Sequence edits in a nanobody designed against a DUF892 family protein

Target, a DUF892 family protein from Micrococcaceae: MQLNKAKQLFERLLSFTANAEQQMVNALPRFAEAAEHKSLRKAFENHLEETQGQLKRLEQAAENFEGIRLKQLKDVPMAALIEDSDAIIEHTAPGPIRDFALIGAARKIEHYEIAAYRTLRSLAKELGYADLRALLKETLEEEQAADEKLQKLSNKKIELAND

Starting nanobody (VHH): QVQLQESGGGTVQPGGSLKLSCSAAPEFLKKLKAIGWFRQAPGQEREFVAGISRLFGFAYYADSVKGRFTISRDNAMNAVYLQMNSVKAEDTAVYYCAASRDVIAFGRPSEYAYWGQGTQVTVSS

The target site comprises helical residues from Ser15 to Glu33 and from Gln52 to Glu63, plus the loop from Leu70 to Leu73. Both chains are numbered sequentially, without an antibody scheme, and every edit is in the binder. All structures and changes in binding described here are predictions, not measurements.

The first mutant combines Leu55→Ile and Phe58→Leu in CDR2. Binder Leu55 rests against target Glu59, and Phe58 against target Ala18, Asn19, Gln22 and Gln72. Predicted affinity is much lower than for the starting design. No reliable pose emerges, so lost aromatic surface at 58 and altered branching at 55 are both possible causes.

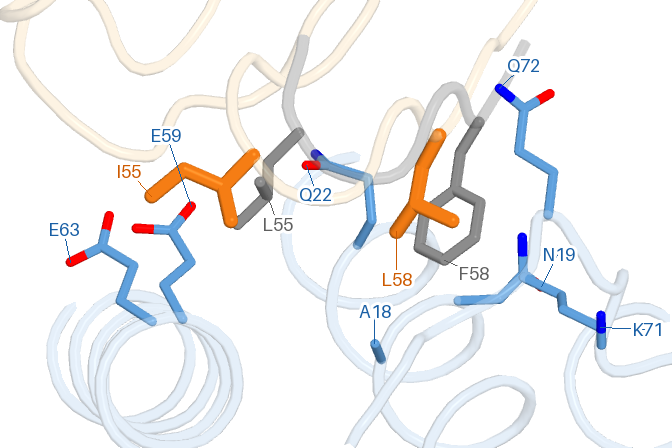
Leu55→Ile and Phe58→Leu near target Ala18, Gln22 and Glu59, with old side chains gray, new ones orange and target residues blue. Dashes in these pictures mark polar contacts in a single prediction; the text counts only contacts that most of the models share.

Asp102→Asn alters a CDR3 residue that only grazes target Lys56. Predicted affinity decreases. Asn102 has no lasting target contact, and the contacts offer no clear explanation.

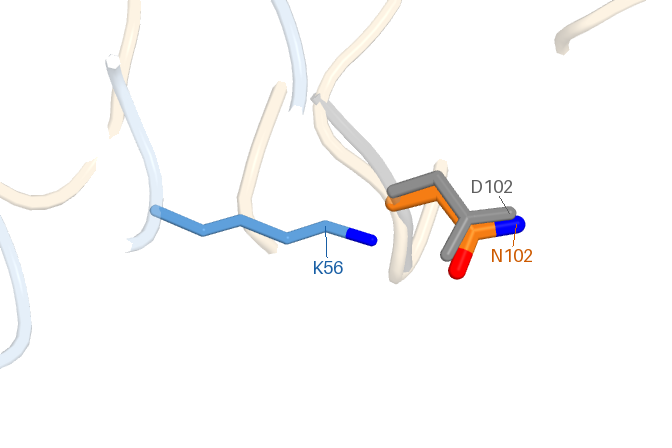
Asp102→Asn beside target Lys56.

Phe58→Tyr is paired with Phe106→Leu. Phe58 covers the patch around target Ala18, while Phe106 lies against target Gln22 and Asn26, with a backbone hydrogen bond to the latter. The pair is predicted to destabilize the complex greatly. The binder cannot be placed with confidence; the added hydroxyl, the lost ring or both may be responsible.

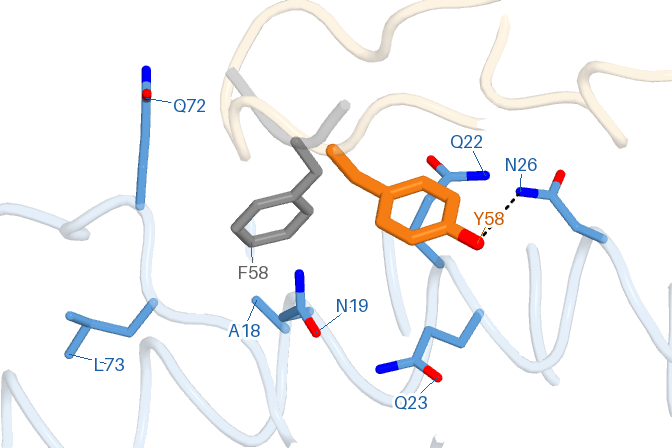
Phe58→Tyr near target Ala18, Asn19, Gln22 and Gln72.

The next mutant carries Arg54→Gly and Val103→Tyr. Arg54 has no stable target contact; Val103 touches target Val25, Gln52, Leu55 and Lys56 and makes a backbone hydrogen bond to Gln52. Predicted affinity is higher, and both edits are carried forward. Tyr103 keeps the backbone bond and the packing against target Leu55 and Lys56, and adds a hydrogen bond to target Glu59. Its long, hydroxyl-tipped side chain plausibly suits that carboxylate, although its effect cannot be separated from that of Gly54.

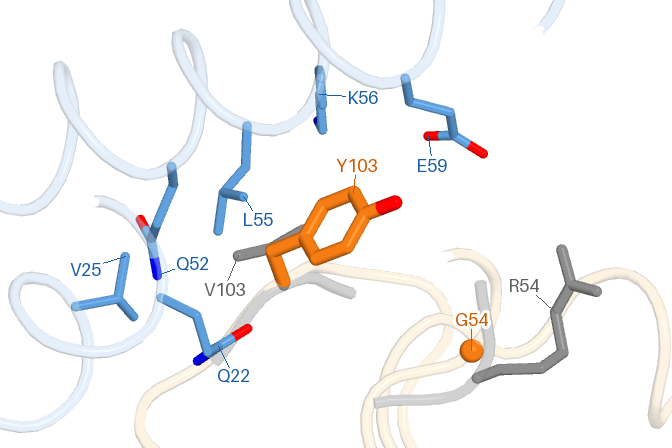
Arg54→Gly and Val103→Tyr with target Gln52, Leu55, Lys56 and Glu59.

Leu55→Tyr is then combined with Asp102→Asn. Binder Leu55 contacts target Glu59, and Asp102 brushes target Lys56. Predicted affinity increases, making this the best design so far. Tyr55 spans target Glu59, Ala62 and Glu63, Asn102 remains marginal, and binder Ala105 loses contact with target Pro29. Because Asn102 alone is unfavorable in the starting design, the ring's wider coverage of the helix is the likelier cause, though the backgrounds differ.

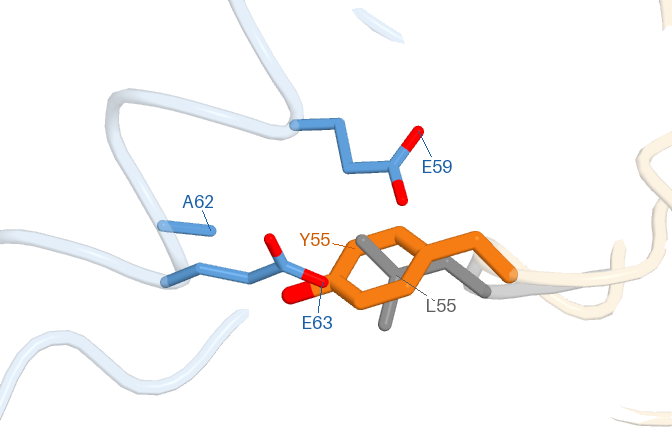
Leu55→Tyr beside target Glu59, Ala62 and Glu63.

Lys33→Arg and Tyr103→Ile change two partners of target Glu59, which forms a salt bridge with Lys33 in CDR1 and a hydrogen bond with Tyr103. This mutant has lower predicted affinity. Arg33 preserves the bridge, while Ile103 reaches target Val25 but cannot bond to Glu59. Elsewhere, binder Phe106 gains packing against target Asn26, and binder Phe58 loses target Gln22. The missing hydrogen bond may matter, but neither edit is tested alone.

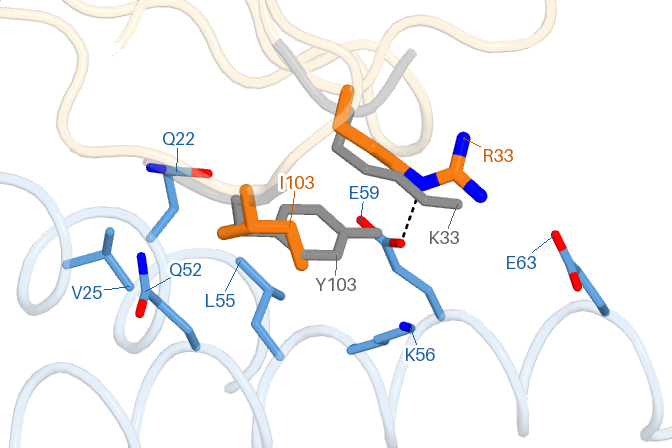
Lys33→Arg and Tyr103→Ile with target Val25, Leu55, Lys56 and Glu59.

Phe58→Tyr is tried with Arg108→Phe. Phe58 occupies its patch around target Ala18, and Arg108 in CDR3 touches target Pro29 and forms a salt bridge with target Glu33. Predicted affinity decreases sharply. Tyr58 hydrogen-bonds to the backbone of target Ser15 but leaves Gln22, while Phe108 retains only the proline contact. The new bond apparently cannot offset the lost packing, the lost charge pair or both.

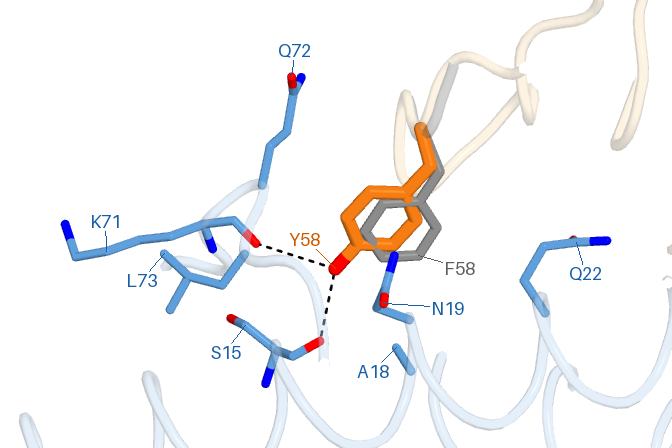
Phe58→Tyr near target Ser15, Ala18, Asn19 and Gln22.

Gly107→Asp adds a side chain at a CDR3 position with no persistent target contact. It is predicted to stabilize the complex and joins the best design so far. Asp107 also lacks a steady partner on the target, so contacts do not explain the gain; an effect on loop shape is conceivable.

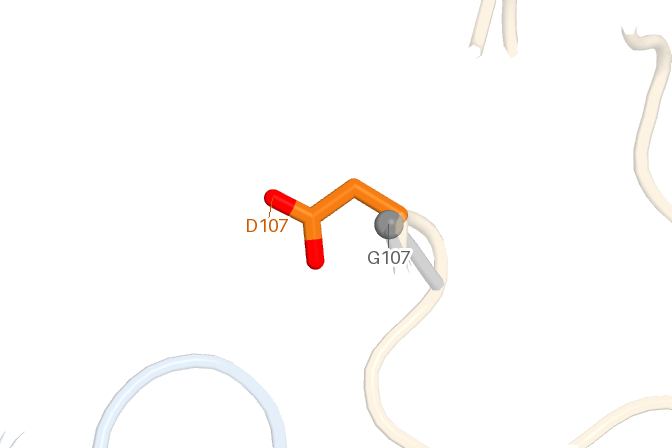
Gly107→Asp, with no target residue close enough to draw.

In the mutant with Ala59→Thr and Ile104→Val, the original alanine has no regular target contact, and the isoleucine makes a backbone hydrogen bond to target Gln22. Predicted affinity is essentially unchanged, and neither edit is kept. Val104 preserves the bond, as expected of a main-chain interaction, while binder Phe58 loses target Gln72 without evident net cost.

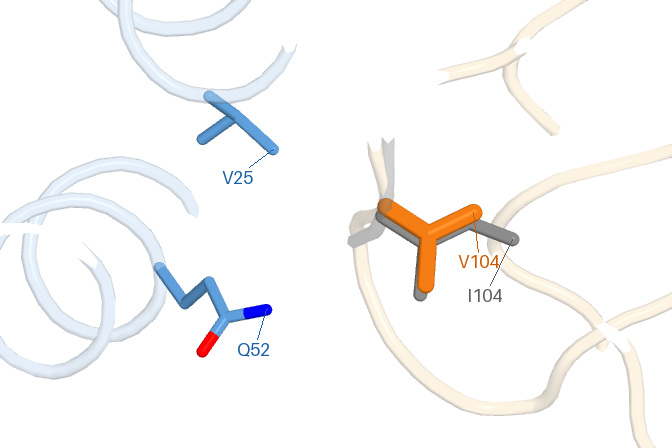
Ile104→Val near target Val25 and Gln52.

Tyr60→Thr shortens a CDR2 residue that now only skims target Asn26. Predicted affinity stays about the same, and Tyr60 is retained. Thr60 makes similarly faint contact, suggesting that the ring contributes little.

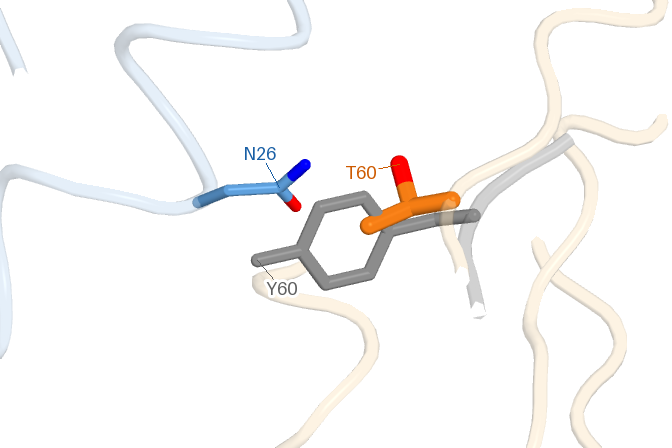
Tyr60→Thr beside target Asn26.

Tyr60→Leu and Tyr103→His replace the tyrosine near target Asn26 and the one engaging target Gln52, Leu55, Lys56 and Glu59. Together they are predicted to destabilize the complex. Leu60 stays peripheral. His103 keeps both hydrogen bonds but trades packing against target Lys56 for Gln52. Since position 60 tolerates threonine, the smaller ring at 103 is the likelier cause, implying that a bond to target Glu59 is not sufficient.

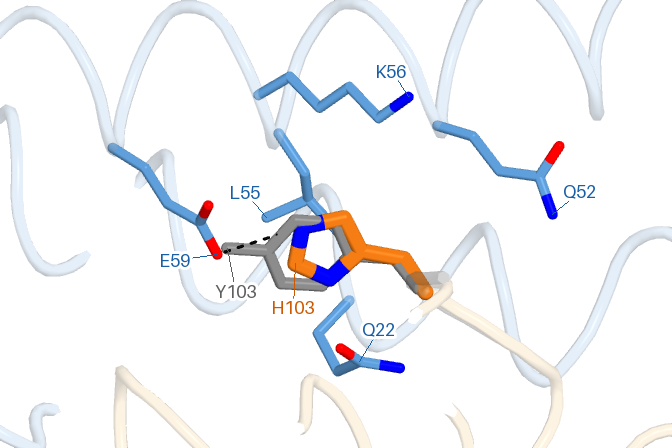
Tyr103→His with target Gln52, Leu55, Lys56 and Glu59.

Tyr60→Thr is next joined by Ile104→Arg. Tyr60 grazes target Asn26, and Ile104 has its backbone bond to target Gln22. Predicted affinity is far lower, and no dependable pose is found. Thr60 alone is neutral, which points to the long, charged arginine.

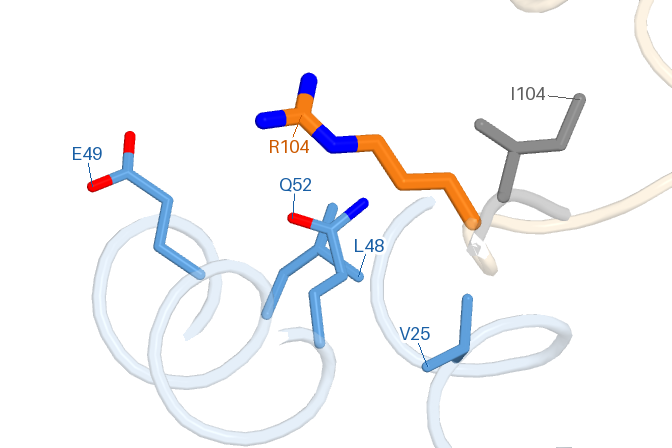
Ile104→Arg overlaid on the earlier design's pose, near target Val25, Leu48, Glu49 and Gln52.

Ile104→Lys changes that same partner of target Gln22 on its own. Predicted affinity decreases steeply, again without a trustworthy pose. With valine tolerated and both basic residues disfavored, this position probably needs a compact nonpolar side chain, perhaps to fit near target Val25 or to support the loop.

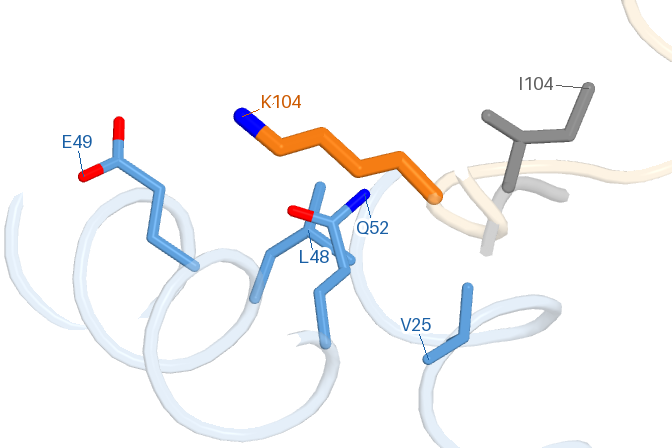
Ile104→Lys overlaid on the earlier design's pose, near target Val25, Leu48, Glu49 and Gln52.

Phe58→Gln and Tyr103→Asn put amides in place of the rings lying against target Ala18 and target Leu55, respectively. The mutant is predicted to destabilize the complex severely. Its placement is uncertain; loss of aromatic packing is a reasonable explanation, but cannot be assigned to either position.

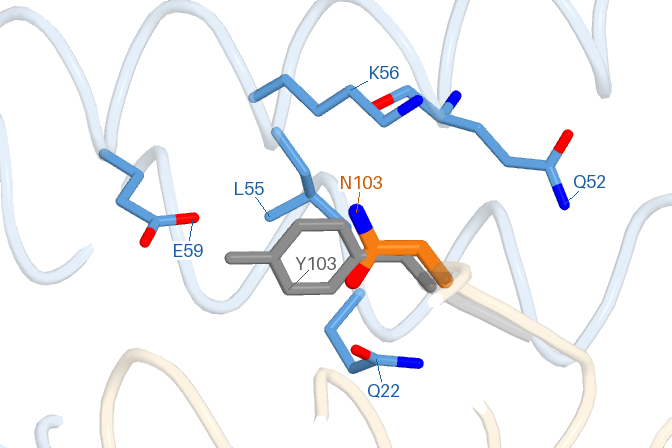
Tyr103→Asn overlaid on the earlier design's pose, with target Gln52, Leu55, Lys56 and Glu59.

Phe58→Tyr and Phe106→Tyr add hydroxyls to two rings that both touch target Gln22. Predicted affinity is much lower. Tyr58 bonds to the backbone of target Ser15 and Asn19 but loses Gln22; Tyr106 keeps its contacts and adds a hydrogen bond to target Gln22. The extra bonds may not repay the cost of removing water from the hydroxyls. Every mutant containing Tyr58 fares poorly, although none isolates it.

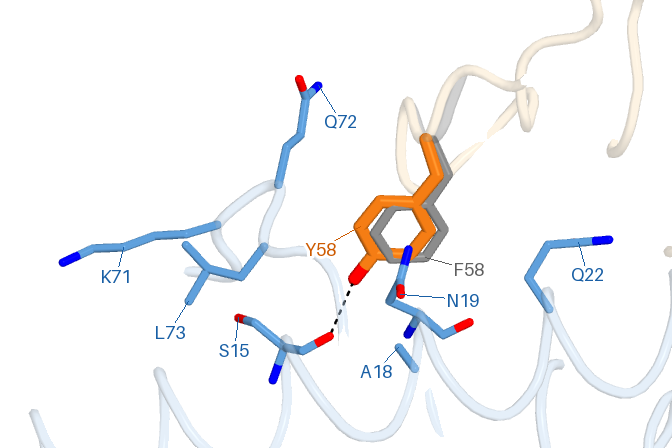
Phe58→Tyr near target Ser15, Asn19, Gln22 and Gln72.

Ala105→Asn enlarges a CDR3 residue resting against target Asn26. Predicted affinity decreases. Asn105 keeps that contact and bonds to the backbone of target Asn26, but binder Phe106 loses its own backbone bond to that residue. The larger side chain may nudge the loop out of position.

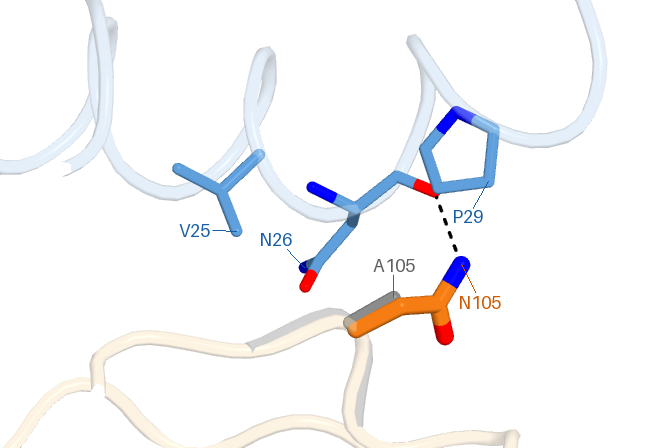
Ala105→Asn near target Val25, Asn26 and Pro29.

The best design overall carries Arg54→Gly, Leu55→Tyr, Asp102→Asn, Val103→Tyr and Gly107→Asp. Its predicted affinity is much higher than that of the starting nanobody, and its interface is confidently modelled.

Final sequence: QVQLQESGGGTVQPGGSLKLSCSAAPEFLKKLKAIGWFRQAPGQEREFVAGISGYFGFAYYADSVKGRFTISRDNAMNAVYLQMNSVKAEDTAVYYCAASRNYIAFDRPSEYAYWGQGTQVTVSS

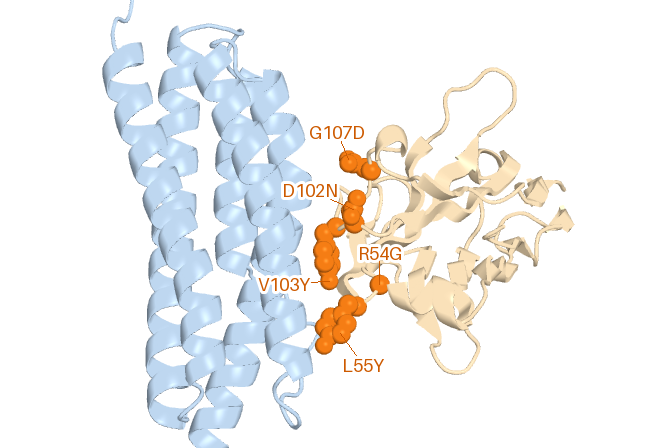
The final complex, with the target pale blue, the binder pale orange and side chains that differ from the start as orange spheres.

Against this target, the predictions favor aromatic side chains laid along the helices, supported by charge pairs. Binder Tyr55 covers target Glu59, Ala62 and Glu63, and binder Tyr103 combines packing with a hydrogen bond to target Glu59. Phenylalanine is favored at binder positions 58 and 106, beside target Gln22, while the unedited binder Phe56 meets a largely nonpolar patch including target Ala18, Leu55, Leu58 and Leu70. Binder Lys33 and Arg108 supply positive charges for target Glu59 and Glu33, respectively. In CDR3, isoleucine or valine at 104 and alanine at 105 appear to suit a loop that makes backbone bonds to target Gln52, Gln22 and Asn26. Aspartate is preferred to glycine at 107 for unclear reasons, and position 60 tolerates threonine.

The predictions disfavor long basic residues at binder position 104 and asparagine at 105. On the weaker evidence of paired edits, they also disfavor smaller residues at 103 and replacement of Phe58, Phe106 or Arg108, even where new hydrogen bonds form.